Student: The target is a Parcubacteria group protein containing a phosphatidylglycerol lysyltransferase C-terminal domain.

Its sequence, possibly a single domain, is: MVDMISWNPDLPGRHFKELRNALSKFNREHQVKVIPTSELDKKDLHDVVDRWFVSRDKDGIVVLPGRYHNMINNNFGGTESSRVMLVDDKSVGFNAGWETPNNSSEWSASIGIHDYSVHDLGVALMYEDLVWIKNAGYKTCDLEGSDPQALRFKTQFFNEFKTYKTYTFYVK

The starting 71-residue minibinder is: MQLVADVAPYDENGNPAAPPIRHVLDVEATEDTLMDVLRAAAREVVRKVRAAEPPGFRGRDSFVVHITVRR

This is the structural model for those sequences.
Amino acid sequence: MVDMISWNPDLPGRHFKELRNALSKFNREHQVKVIPTSELDKKDLHDVVDRWFVSRDKDGIVVLPGRYHNMINNNFGGTESSRVMLVDDKSVGFNAGWETPNNSSEWSASIGIHDYSVHDLGVALMYEDLVWIKNAGYKTCDLEGSDPQALRFKTQFFNEFKTYKTYTFYVK
Amino acid sequence: MQLVADVAPYDENGNPAAPPIRHVLDVEATEDTLMDVLRAAAREVVRKVRAAEPPGFRGRDSFVVHITVRR
């Protein structure tokens, strides 16, 4: 959980120097465009999921690509916003989420996947999502459940964050 | 306290088969009752999605629920 009111898109200070440099380099080296997922052919969105899966599978990481394929086929139904990033005219990743139920001032940043073969793309996508969330006027953002590596990646964008305990239940 | 419960169906391979649906529940619990309250909340949100049959939930009998506790 992070505070979007105080979050500064300029990433000021020494703590964010490497992050600013990575973002500046990425934007100098690439033509970056962000559009709604509805403006892109579904085949191109499915190709992002396939490239993501190949990279995760190659690294021996178990992932669930069917969730994202189903989401694409359902036109991202249930999300309040879904956006795809094009890097040099190629779809490479997408972000989606929704307003937290019973808290219209909070965004749930639930979906973010990308092609791991593009250097620093994860950083660029996370930054795009945070900028969008702040500009949309949300006061807080739930970064959702994370393993320790994903948590460290997400929290690099913030000076402060809150963590909550999550419990998993299987129900028949 | 506030419980944030995300419920999704899962398929025969254990994979989520549809985007999760979020429910927010206001509940009372003590340290001794917390797990019972969480289990009851998980069953309740599954009951709701079985009744509502959101996209991708129809015909599913198996669900995963992630509950985050916010105080």

What is the site like?

Tutor: The target's stretch from Lys165 to Val171 pairs with the binder's third strand, while its Tyr167 and Phe169 meet the binder's helix. A binder loop lies by the target's Leu64, Met71 and Trp98, and binder arginines reach an acidic patch. Every structure here, and every gain, loss or neutral result, is computed rather than measured.

Student: What is the net effect of changing the binder's Pro20 to Val and Ile67 to Val?

Tutor: No net effect on binding is predicted. Loop residue 20 still rests on the target's Trp98. Strand residue 67, though smaller, keeps its backbone hydrogen bond to target Tyr167 and its packing against Phe169. The starting design remains the baseline, which only an improvement replaces.

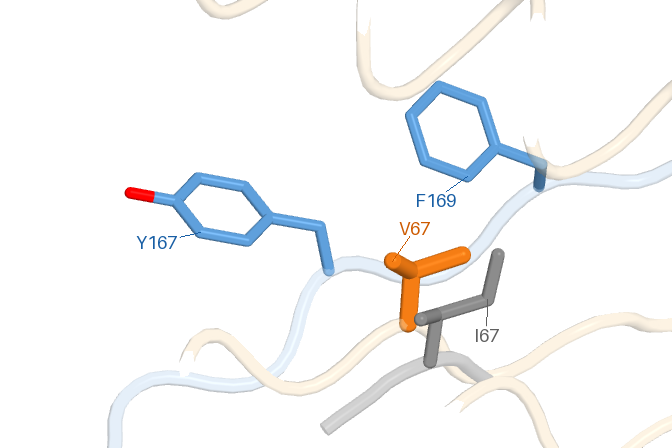
Ile67 to Val, with the old side chain gray, the new one orange, and target Tyr167 and Phe169 blue. In every panel, a dashed line is a polar contact in that particular model; the text counts only contacts that most of the models share.

Student: How would you describe the impact of Pro55 to Gly?

Tutor: Negligible, the predictions suggest. Glycine allows a loop more freedom than proline, but neither makes lasting contact with the target here.

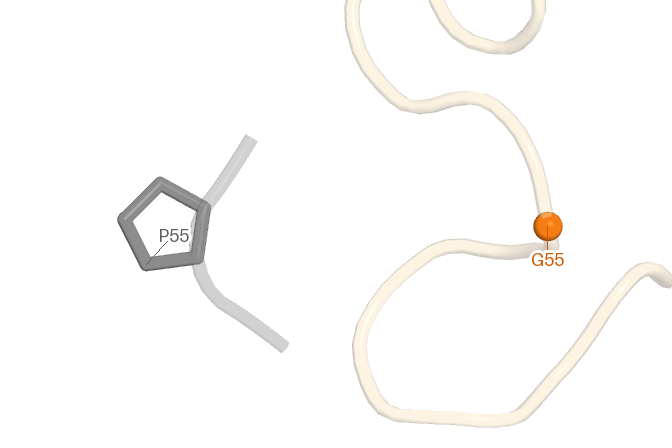
Pro55 to Gly, with the old binder overlaid on the new pose and no target residue near enough to draw.

Student: Would you expect His66 to Asp to help engage the target?

Tutor: No, modelled engagement seems unaffected. On the third strand, histidine both packs against and hydrogen-bonds to the target's Thr168. Aspartate keeps only the bond, so the ring's packing appears dispensable.

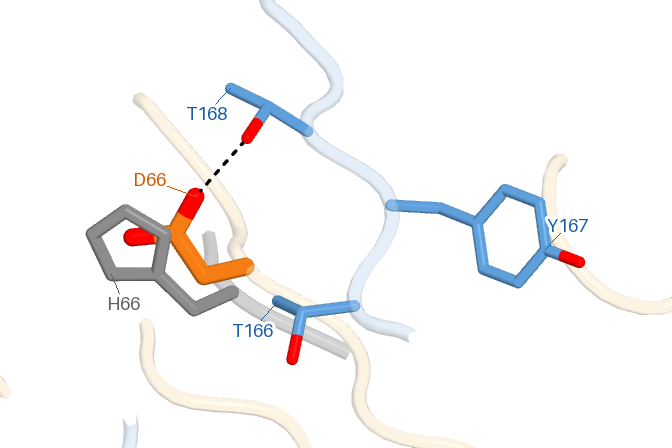
His66 to Asp beside target Thr166, Tyr167 and Thr168.

Student: Does Thr68 to Asn make this a better binder?

Tutor: No, it is predicted to be much the same. Both polar side chains lie against the target's Tyr164 and hydrogen-bond to its Thr166. Away from this strand, binder Arg22 gains a salt bridge to target Glu106, without evident benefit.

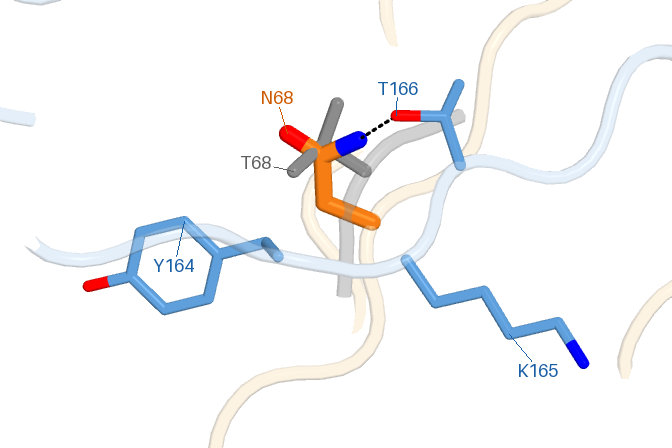
Thr68 to Asn beside target Tyr164, Lys165 and Thr166.

Student: What's the binding verdict on Val64 to Met?

Tutor: Indifferent: no real change is computed. Valine on the third strand touches the target's Tyr170. The longer methionine also reaches its Thr168, but that extra reach seems to add little.

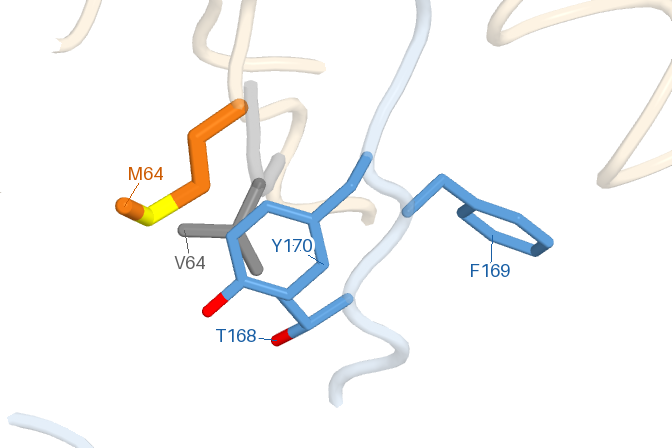
Val64 to Met beside target Thr168, Phe169 and Tyr170.

Student: What is the net effect when the baseline takes Asn15 to Glu?

Tutor: Essentially none is predicted. The loop asparagine only grazes the target's Leu64, whereas glutamate lies against its Arg67. Binder Asn13 and Pro19 also pick up target Leu64 and Trp98, respectively, so added contacts need not improve a design.

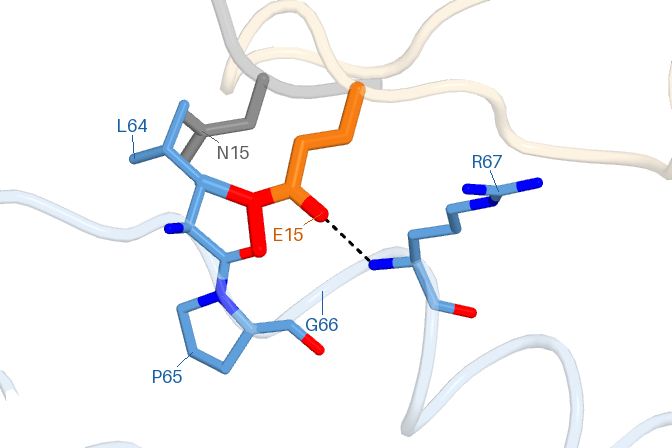
Asn15 to Glu near target Leu64, Pro65, Gly66 and Arg67.

Student: How would you describe the impact of Asp61 to Ser?

Tutor: Most likely negligible, by the computed estimate. Serine removes a negative charge from this loop and, like aspartate, only brushes the target's Val171 and Lys172.

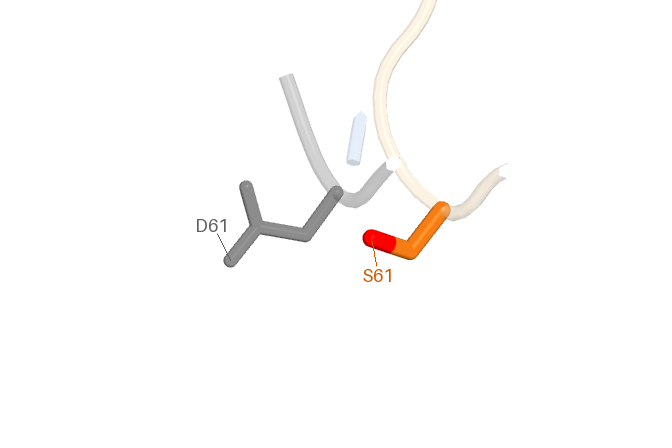
Asp61 to Ser, with no target residue close enough to show.

Student: Would you expect Val69 to Ala to help?

Tutor: No, predicted engagement stays about level. Valine, late in the third strand, makes a backbone hydrogen bond to the target's Lys165 and leans on its Tyr167. Alanine loses both and merely skims target Tyr164 and Lys165. The contacts don't explain why this costs so little.

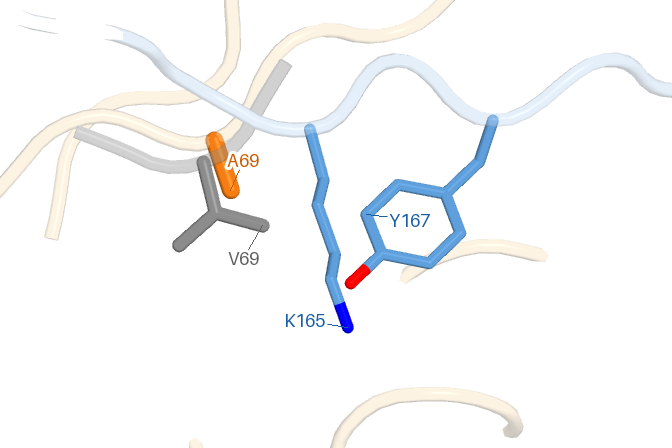
Val69 to Ala beside target Lys165 and Tyr167.

Student: Does Arg39 to Asn make a better binder?

Tutor: No, it is modelled as about equal. Either helix residue sits against the target's Phe169, suggesting that length and charge are unnecessary here. Binder Arg22 also gains contact with target Thr100. The baseline is still the starting design.

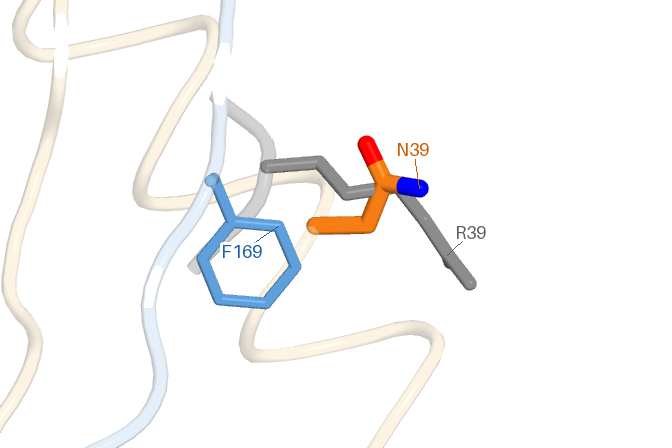
Arg39 to Asn beside target Phe169.

Student: What's the verdict on Pro19 to Ile together with Pro20 to Ser?

Tutor: Favorable: stronger binding is predicted. Before, Pro19 rests on the target's Met71 and Pro20 on its Trp98. Now Ile19 takes over that tryptophan, and Ser20 has no stable partner. A freer loop may let the hydrophobic isoleucine settle against the ring, but neither change can be credited alone. Both enter the baseline.

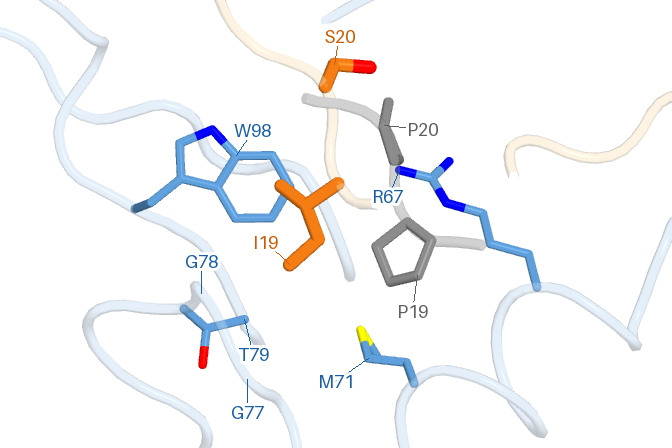
Pro19 to Ile and Pro20 to Ser near target Arg67, Met71 and Trp98.

Student: What is the net effect of Val69 to Thr on this baseline?

Tutor: A net loss in predicted binding, so valine stays. Threonine keeps the backbone bond to target Lys165 and the contact with Tyr167. Elsewhere, binder Ala18 gains target Met71, while binder Arg50 loses its hydrogen bond to the backbone of target Lys172. Since alanine is tolerated on the earlier baseline, the trouble may be a hydroxyl in a nonpolar spot.

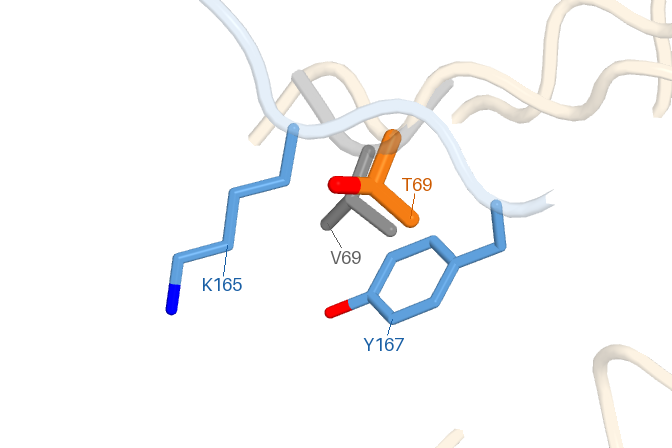
Val69 to Thr beside target Lys165 and Tyr167.

Student: How would you describe the impact of Ile19 to Val with Phe63 to Ala?

Tutor: Probably negligible, as modelled, so neither is kept. Val19 retains the target's Trp98 and adds its Met71. Strand residue 63 bonds to target Val171 through the backbone, which alanine also supplies. Binder Arg50 again loses its bond, so that loss alone probably doesn't explain the previous step.

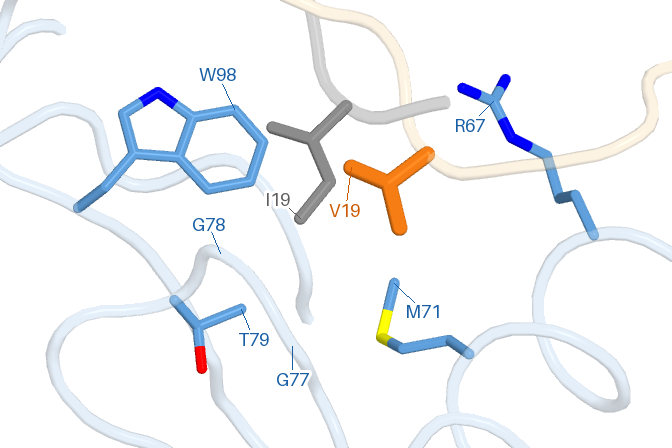
Ile19 to Val near target Arg67, Met71 and Trp98.

Student: Would you expect Asp61 to Asn to help engage the target?

Tutor: Yes, it is predicted to help greatly, and it joins the baseline. This loop position still only brushes the target's Val171 and Lys172, though binder Ile19 gains packing against target Arg67 and Tyr68. Serine also removes the charge, without benefit on the earlier baseline, so neutrality alone seems insufficient. The local contacts leave this large gain unexplained.

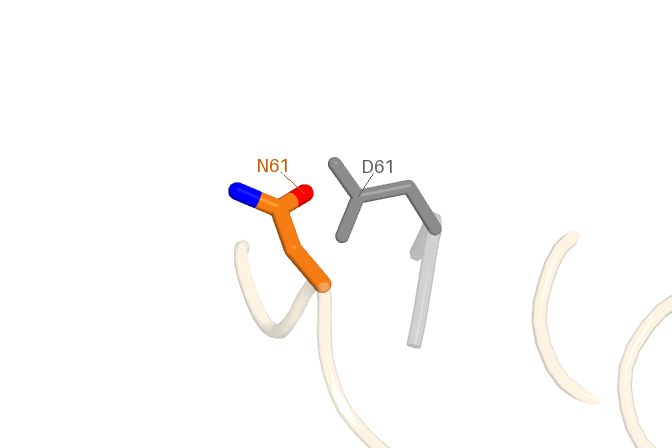
Asp61 to Asn, with no target residue near enough to draw.

Student: Does Ala17 to Thr make this a better binder?

Tutor: Yes, by prediction it does, and it is carried forward. Threonine adds a hydroxyl and branching, yet like alanine it scarcely reaches the target's Arg67 and Asn70. It might influence the loop's shape, but the contacts give no reason.

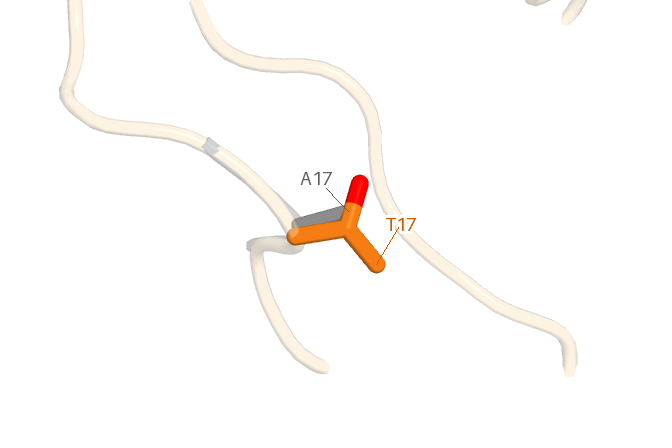
Ala17 to Thr, with no target residue close enough to show.

Student: What's the binding verdict on Phe63 to Tyr?

Tutor: Indifferent: no real change is expected, so phenylalanine stays. The backbone bond to target Val171 persists, as it does with alanine, suggesting that strand pairing matters more here than the side chain.

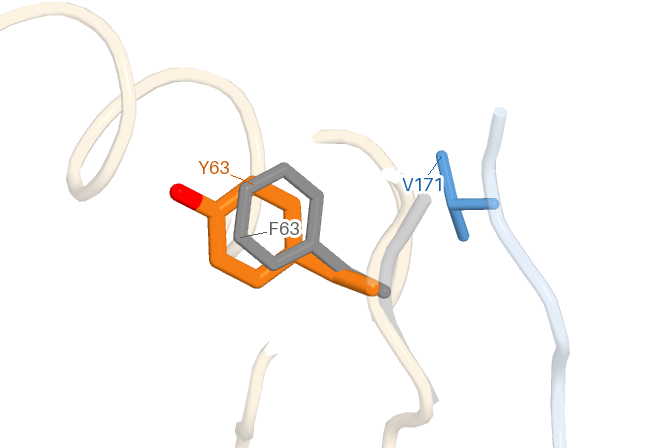
Phe63 to Tyr beside target Val171.

Student: Which design comes out best overall?

Tutor: The one carrying Ala17 to Thr, Pro19 to Ile, Pro20 to Ser and Asp61 to Asn. It is predicted to be far better than the start, with a confidently modelled interface.

Its sequence is: MQLVADVAPYDENGNPTAISIRHVLDVEATEDTLMDVLRAAAREVVRKVRAAEPPGFRGRNSFVVHITVRR

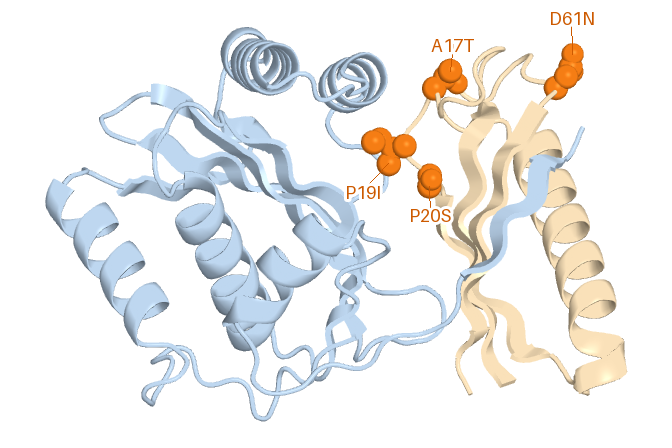
The whole final complex, with the target pale blue, the binder pale orange and side chains that differ from the start as orange spheres.

Student: What does this target want from a binder?

Tutor: The predictions favor a strand whose residues 63, 65, 67 and 69 pair by backbone with the target's Val171, Phe169, Tyr167 and Lys165. Its side chains tolerate some variety, with nonpolar residues at 64 and 67 and hydrogen-bonding ones at 66 and 68.

Hydrophobic helix residues Met35, Leu38, Ala42 and Val46 cover the target's Tyr167, Phe169 and Val171, while binder Arg22 and Arg70 form salt bridges across its Glu106, Asp142 and Glu144. No step changes these binder residues, so their importance is inferred from the models.

The predicted gains come from binder loops: threonine at 17, asparagine at 61, and isoleucine at 19 paired with serine at 20, the isoleucine ending up against target Arg67, Tyr68 and Met71. The predictions argue against threonine at binder position 69, and against judging a change by added contacts alone.